The target was a bacterial SnoaL-like domain-containing protein.

Target sequence: MYTPDEVRSLVTRYIDMMCNNDIDGIMELYAEGAVSEDPVGGPAHEGKDAIRAFYAAVTPALHVELKGPVCVAANSCAFLLLARHNFEDHSSYLDATDVFTFNDEGKITHMQAFWNMADVREQP

Starting nanobody, numbered sequentially along the chain: QVQLAESGGGLVQAGGSLRLSCAASGRTVGFTTMGWFRQAPGKERDFVAGIMMGIGLIYYADSVKGRFTITRDNYKNTLYLQMDSLKPEDTAVYYCKGQYFNEDTRKTESVWGQGTLVTVSS

Modelled complex:
């Protein structure tokens, strides 16, 4: 059983590790055999090797910040984030909602990110 | 050393189409982002279109949305820009750019092509 505050602290650490390209730290949050969908509806990333490859491809390109509260229920949480991508002097922005599902050891067993290409924008 | 080379530029009438290509050669790197920029005479270099290679996130400058399409051929390691409904204000040198994470320096590195001229006549 995780307290809501422990889950909020985990999410804060996740956001920081995304921004610092700390892929090893991110992968420590995941259970063996975890599944990640980013975005939901796209190809699933099954197991830690596939999830690591995904983060290696995206974390160097993104800056991520938490927007609003981390909502916690049962063995899960949901949170809104803003992803910013800079390409020279151009910036692109995307809102996403991520959902983590945890096992009894507090490891992520399933990650779902809700976003759509149509919502990418040039303004914060 | 990784190199990018653009091709496909030329002279076209307003309303016409062109497809630009950007081929990567030399040292193999894992680009995280690739895209297109353009520079009209006497102007600053402006963003046109980009793609995050890992998740396929595509984004366009407002001035080209609906007219330009960025695509890639992962097999050929080539980036494309399909330009439709061209206007005289699209006249510029078009540059391909790639970014990759250098694991040795732990920094993002950038690579630019030399450019290809697109001229759109009225």
């Amino acid at each position: 059983m995780y307290t809501p505050d422990e889950v909020r602290s985990l999410v804060t650490r996740y956001i920081d590790m995304m921004c610092n390209n700390d892929i090893d730290g991110i992968m420590e949050l995941y259970a063996e055999g975890a599944v990640s969908e980013d975005p939901v509806g796209g190809p699933a990333h099954e197991g830690k090797d596939a999830i690591r490859a995904f983060y290696a491809a995206v974390t160097p390109a993104l800056h991520v910040e938490l927007k609003g509260p981390v909502c916690v229920a049962a063995n899960s949480c949901a949170f809104l984030l803003l992803a910013r991508h800079n390409f020279e002097d151009h910036s692109s922005y995307l809102d996403a909602t991520d959902v983590f599902t945890f096992n009894d050891e507090g490891k992520i067993t399933h990650m779902q990110a809700f976003w759509n290409m149509a919502d990418v924008r040039e303004q914060p | 050393q990784v190199q990018l080379a653009e091709s496909g530029g030329g002279l076209v009438q307003a309303g016409g189409s062109l497809r630009l290509s950007c081929a990567a050669s030399g040292r193999t790197v894992g680009f995280t982002t690739m895209g297109w920029f353009r520079q009209a005479p006497g102007k600053e270099r402006d963003f046109v279109a980009g793609i995050m290679m890992g998740i396929g996130l595509i984004y366009y400058a407002d001035s080209v949305k609906g007219r330009f399409t960025i695509t890639r051929d992962n097999y050929k390691n080539t980036l494309y820009l399909q330009m439709d409904s061209l206007k005289p204000e699209d006249t510029a040198v078009y540059y391909c750019k790639g970014q990759y994470f250098n694991e040795d320096t732990r920094k993002t590195e950038s690579v630019w092509g030399q450019g290809t001229l697109v001229t759109v006549s009225s």

All structures and outcomes described here were computed predictions, and none was checked by experiment.

## Mutant 1: M34D

The predicted effect of M34D on affinity was severely detrimental. Met34, in the binder's CDR1, only grazed target Phe87, yet with aspartate there the binder could not be placed confidently on the target. This side chain usually points into a nanobody's core, so burying a charge may have disturbed the support for the loop.

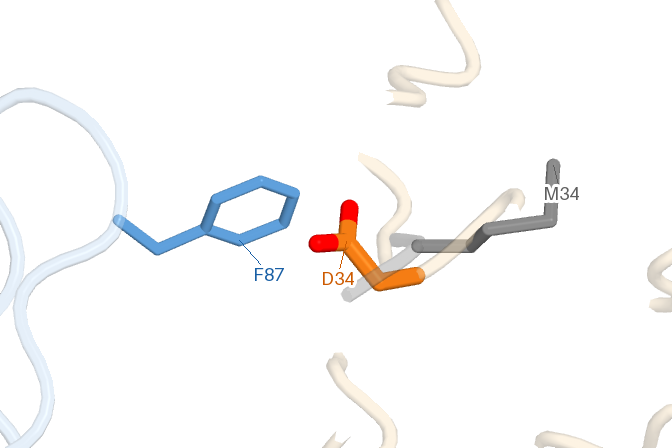
M34D laid onto the parent's pose near target Phe87, with the old side chain in gray, the new one in orange and the target in blue. Dashes in these pictures mark polar contacts in a single prediction; the description keeps to bonds found in a majority of the models.

## Mutant 2: M34P

Carrying M34P, the binder was expected to attach far less firmly than its parent, the starting design. Again no reliable binding arrangement emerged. Proline is uncharged, but it restricts the backbone and cannot fill the space of a methionine, which also suggested a structural role for Met34.

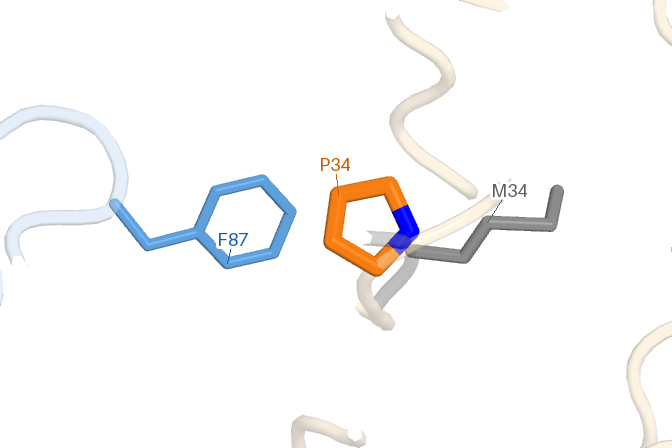
M34P laid onto the parent's pose, beside target Phe87.

## Mutant 3: G35W

The sequence containing G35W bound far more loosely in the prediction. Gly35 of CDR1 lay just within reach of target Phe87, and the tryptophan mutant had no dependable placement. The large indole ring probably found no room where the parent had no side chain at all.

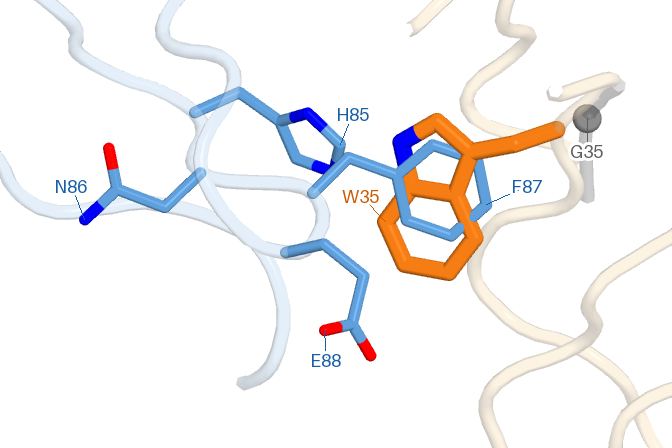
G35W laid onto the parent's pose, with target His85, Asn86, Phe87 and Glu88.

## Mutant 4: I55L

Introducing I55L into the parent improved its predicted grip. Ile55 in CDR2 rested against target Phe54 and Trp115; leucine kept both contacts and added target Val58. The two side chains have the same size, but leucine branches farther from the backbone, which apparently suited this hydrophobic patch. This mutant became the parent.

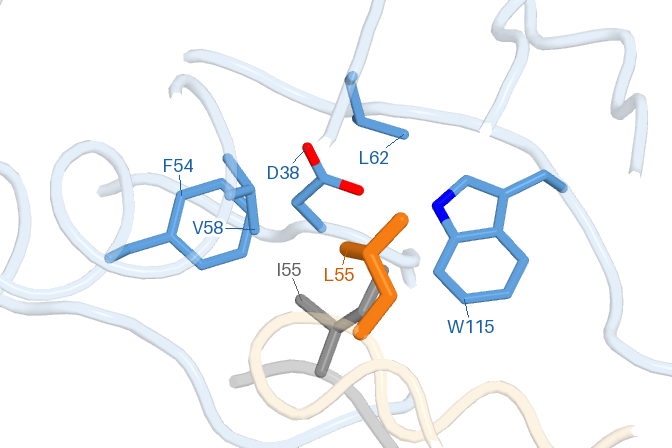
I55L among target Phe54, Val58, Leu62 and Trp115.

## Mutant 5: T33F

The T33F mutant was predicted to bind much less strongly than the parent. Thr33 in CDR1 had hydrogen-bonded to target His85 and nestled against both that residue and target Phe87. With phenylalanine, no convincing complex formed. The substitution removed the hydroxyl and added a bulky ring beside two target rings, so crowding was a plausible cause.

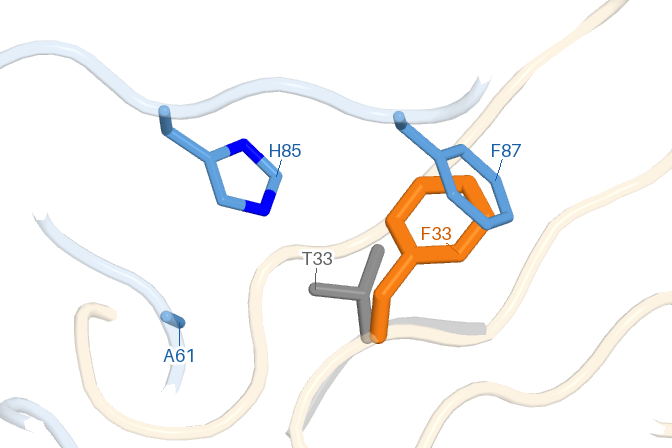
T33F laid onto the parent's pose, with target Ala61, His85 and Phe87.

## Mutant 6: F101R

The F101R version of the binder was computed to bind less tightly than the parent. Phe101 in CDR3 lay against target Asn21 and Pro60, whereas arginine only brushed target Asn21 and Ile23. An aromatic face fits well against a proline ring, and a flexible, charged chain was probably a poor replacement.

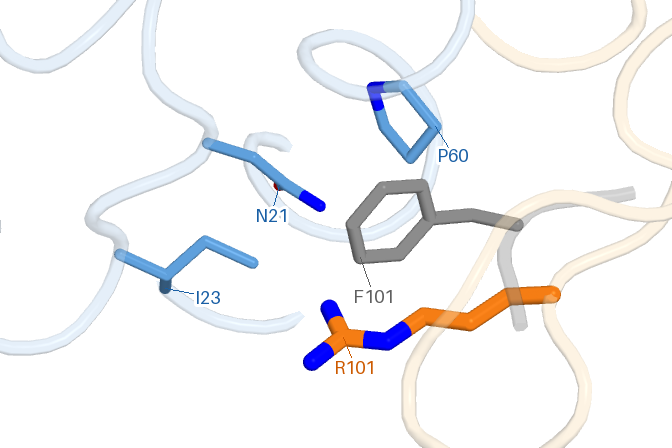
F101R near target Asn21, Ile23 and Pro60.

## Mutant 7: L57H

The expected effect of L57H on affinity was detrimental. Leu57 in CDR2 contacted target Trp115 and Met117. Histidine kept Met117 and exchanged Trp115 for target Val120. These neighbours are all hydrophobic, so the polar imidazole likely matched them less well than an aliphatic side chain.

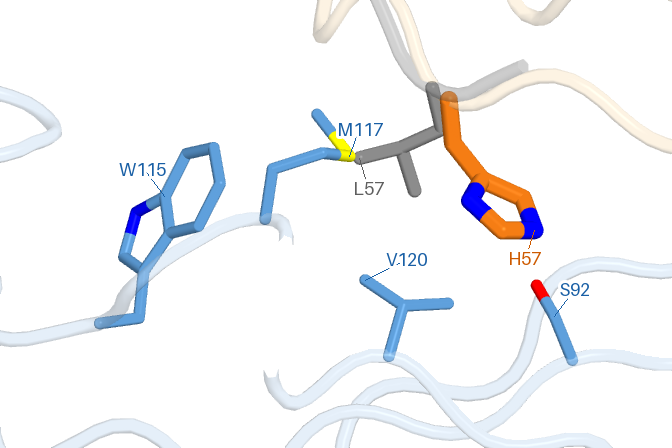
L57H with target Ser92, Trp115, Met117 and Val120.

## Mutant 8: G54R

With G54R, the binder was predicted to attach much less firmly. Gly54 in CDR2 made glancing contact with Phe54, Ala57 and Val58 on a target helix, while arginine settled against Ala57 alone. A long, charged side chain may have been hard to accommodate beside this nonpolar surface, although the contacts alone did not explain so large a loss.

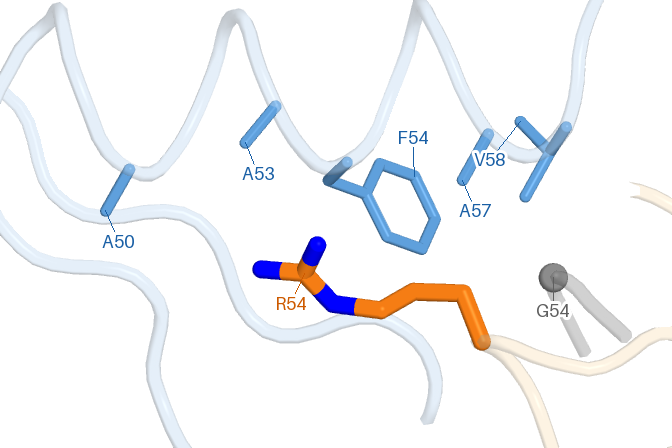
G54R beside target Ala50, Ala53, Phe54, Ala57 and Val58.

## Mutant 9: M34F and K97D

The sequence containing M34F and K97D was modelled as binding far more loosely, and its position on the target was uncertain. In the parent, Met34 skimmed target Phe87, while Lys97 in CDR3 touched target Phe87 and formed a salt bridge with target Glu88. Aspartate would put a like charge near that glutamate, and phenylalanine might strain the binder's core. Either or both could have been responsible.

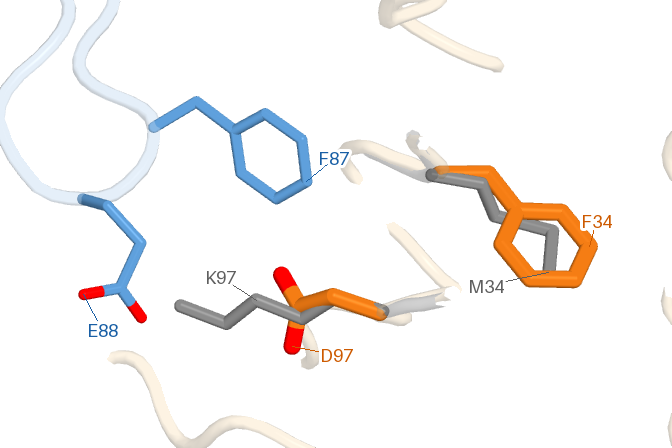
M34F and K97D laid onto the parent's pose, with target Phe87 and Glu88.

## Mutant 10: M52A and L57I

Adding M52A and L57I, both in CDR2, improved the parent's computed grip. Met52 had reached target Val58, Ala61, Leu62 and His85, of which alanine retained only His85. Ile57 gave up leucine's contact with target Trp115, kept Met117 and gained His85, Ser92 and Val120. Elsewhere, binder Thr33 lost its hydrogen bond to target His85, and binder Phe37 lost contact with target Phe87.

A design could therefore shed contacts and still improve, perhaps because the loop sat more comfortably, though neither substitution was tested alone. Both joined I55L in the new parent.

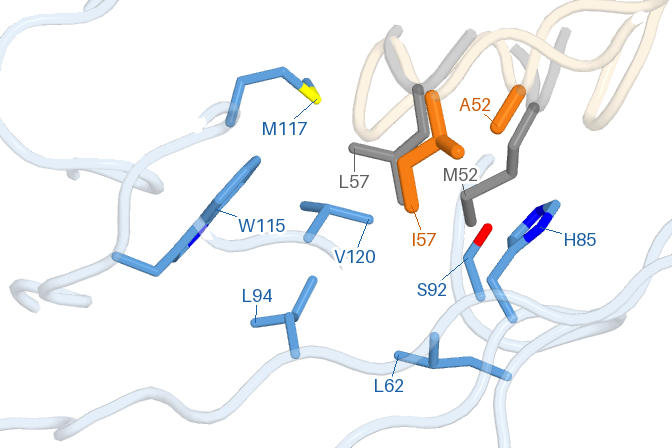
M52A and L57I with target Leu62, His85, Ser92, Trp115, Met117 and Val120.

## Mutant 11: F101Y

The F101Y mutant was expected to bind about as strongly as the parent. Here binder Phe101 contacted target Pro60, and tyrosine kept that contact while adding target Asn21 and Ile23. Preserving the aromatic ring seemed sufficient, and the extra contacts brought no evident benefit. Phenylalanine was retained.

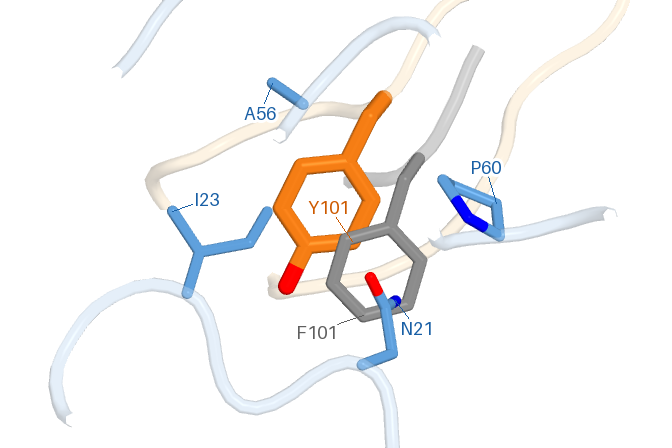
F101Y near target Asn21, Ile23, Ala56 and Pro60.

## Mutant 12: T32V

The T32V version was predicted to bind more tightly than the parent. This CDR1 position met target Ala57 and Pro60 both before and after the substitution. Valine has nearly the shape of threonine, with a methyl replacing the hydroxyl, so the gain probably came from a better chemical match to the same nonpolar partners. T32V was carried forward.

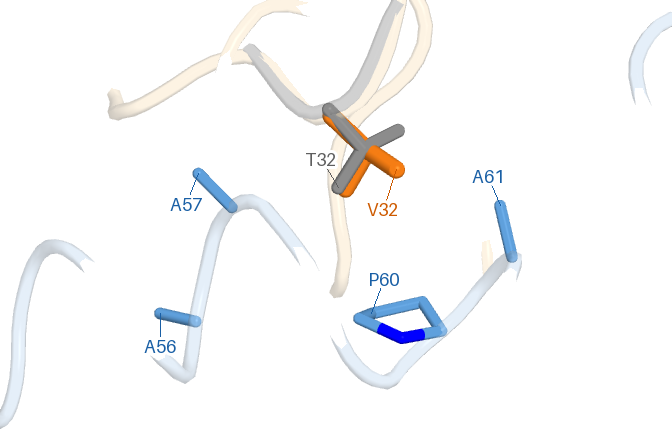
T32V beside target Ala56, Ala57, Pro60 and Ala61.

## Mutant 13: G30V and G54Q

No appreciable effect on affinity was expected from G30V with G54Q. In CDR1, Gly30 had no persistent partner, and valine reached target Ala57. In CDR2, glutamine turned glycine's light contacts with target Phe54, Ala57 and Val58 into closer packing. Binder Leu55 also gained target Leu62 and binder Tyr59 gained target Ser91, while binder Ile57 lost target Ser92.

Binder position 54 could thus hold a sizeable side chain, at least in this setting, hinting that arginine's charge or greater length had been the earlier difficulty. Neither substitution was kept.

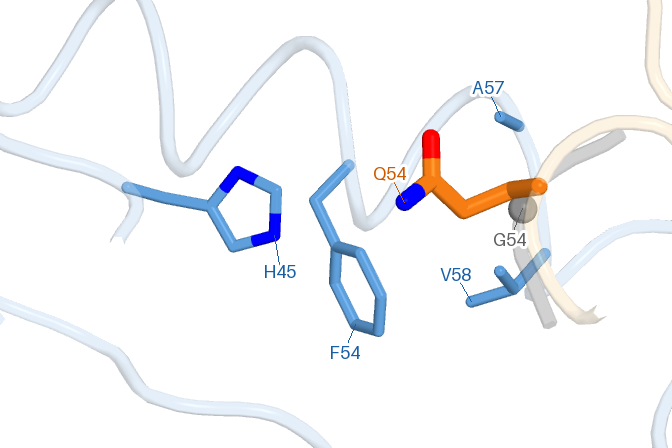
G54Q with target His45, Phe54, Ala57 and Val58.

## Mutant 14: V32L and F101T

Carrying V32L and F101T, the binder was predicted to attach far less firmly. Leu32 kept valine's contacts with target Ala57 and Pro60. Phe101 had covered target Asn21, Ile23 and Pro60 in this parent, but threonine scarcely reached Pro60. The salt bridge from binder Glu103 to target Arg52 disappeared, as did the contact between binder Ile57 and target Ser92. Losing the aromatic ring was a likely contributor, although the larger leucine could not be excluded.

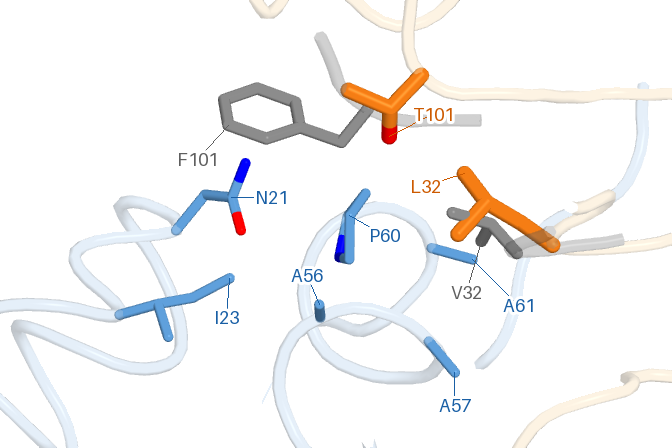
V32L and F101T with target Asn21, Ile23, Ala57 and Pro60.

## Mutant 15: I57N and K97Y

The sequence containing I57N and K97Y bound much more loosely in the prediction. Binder Ile57 had contacted target His85, Ser92, Met117 and Val120, whereas asparagine met Trp115 and Met117. Tyr97 leaned on target Phe87 in place of lysine's salt bridge to Glu88.

The whole binder also shifted. Its Tyr59 lost a hydrogen bond to the backbone of target His85 and contact with His90, meeting Met117 and Val120 instead. Binder Val32 left target Ala57, and binder Ser110 gained a hydrogen bond to target Glu88. The new contacts apparently could not compensate, and the effects of the two substitutions could not be separated.

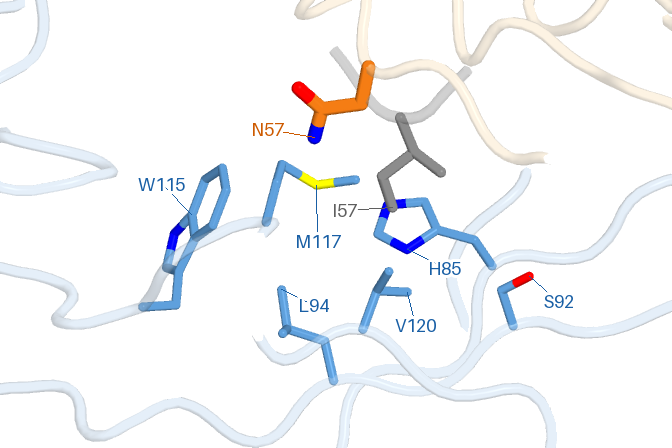
I57N among target His85, Ser92, Trp115, Met117 and Val120.

## Mutant 16: F101Y and S110T

Placing F101Y and S110T in the parent left its predicted grip essentially unchanged. Tyr101 kept target Ile23 and Pro60 and traded Asn21 for Ala56. At binder position 110, also in CDR3, neither serine nor threonine made lasting contact with the target. The two aromatic residues again looked interchangeable, and the parent was retained.

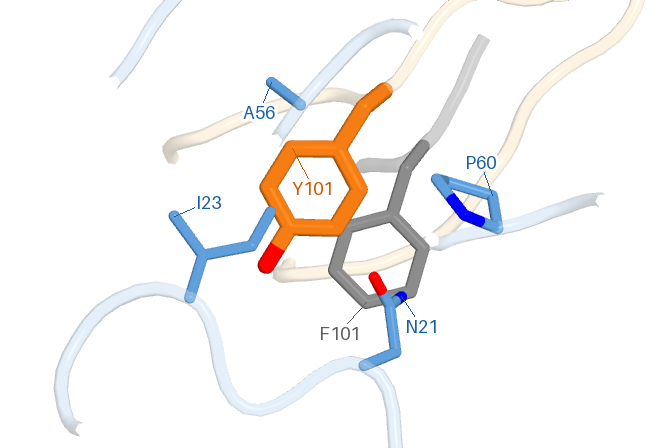
F101Y beside target Asn21, Ile23, Ala56 and Pro60.

## Mutant 17: L55I

The L55I mutant was computed to bind less strongly than the parent. Restoring isoleucine kept target Trp115 but exchanged target Phe54 and Val58 for His85. Nearby, binder Tyr59 lost its packing against target His85 and its hydrogen bond to that residue's backbone. Leucine had now been preferred in two backgrounds, reaching Val58 each time when isoleucine did not, which supported an explanation based on shape. Leu55 stayed.

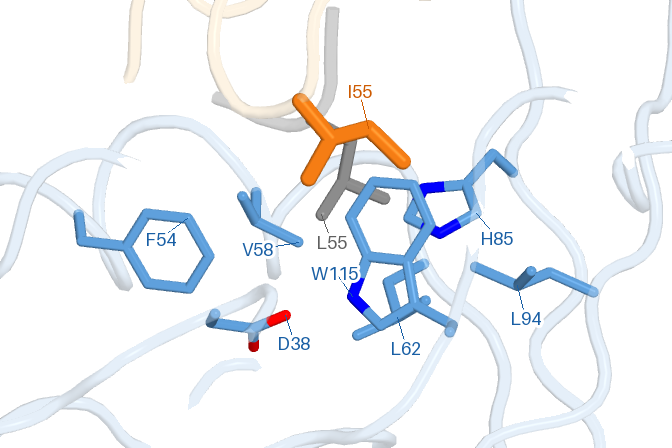
L55I with target Phe54, Val58, His85 and Trp115.

## The final design and the target's preferences

The best design was mutant 12, which combined T32V, M52A, I55L and L57I. It was predicted to bind far better than the starting nanobody, with a confidently modelled interface.

Final sequence: QVQLAESGGGLVQAGGSLRLSCAASGRTVGFVTMGWFRQAPGKERDFVAGIAMGLGIIYYADSVKGRFTITRDNYKNTLYLQMDSLKPEDTAVYYCKGQYFNEDTRKTESVWGQGTLVTVSS

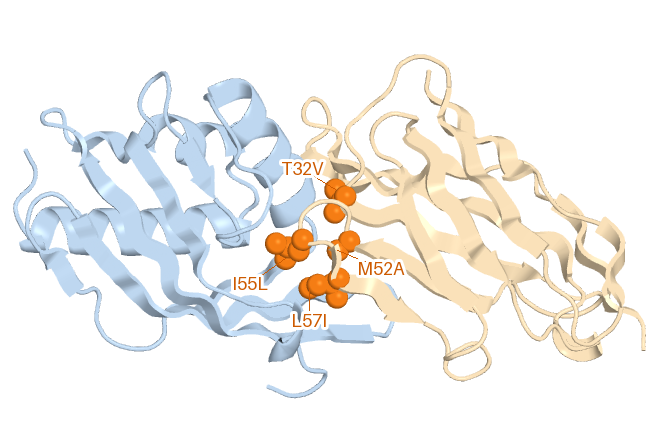
The final complex, with the target in pale blue, the binder in pale orange and the side chains changed from the start as orange spheres.

The predictions favored well-fitted nonpolar side chains at much of the interface. The binder did best with valine at 32 against target Ala57 and Pro60, and leucine at 55 against target Phe54, Val58 and Trp115. A small alanine at 52 and isoleucine at 57 were favored as a pair, both touching target His85 and the isoleucine extending to Ser92, Met117 and Val120. Binder position 101 called for an aromatic ring, phenylalanine or tyrosine, over target Pro60 and its neighbours.

The favored design also retained polar links. Its Tyr59 hydrogen-bonded to target His85 and Ser92, and its Lys97 and Glu103 formed salt bridges with target Glu88 and Arg52, respectively. Binder Thr33 and the framework residues Phe37 and Phe47 together covered target Phe87, Glu88 and His90. Of these binder residues only Thr33 was substituted alone, so the importance of the others was inferred mainly from the structure.

The predictions argued against aspartate or proline in place of binder Met34, large rings at binder positions 33 and 35, arginine at 54 or 101, and polar residues at 57. Replacing Lys97 or shrinking Phe101 also looked unfavorable, though only in double mutants. Throughout, predicted binding followed the shape and chemistry of a side chain more closely than the number of target residues it touched.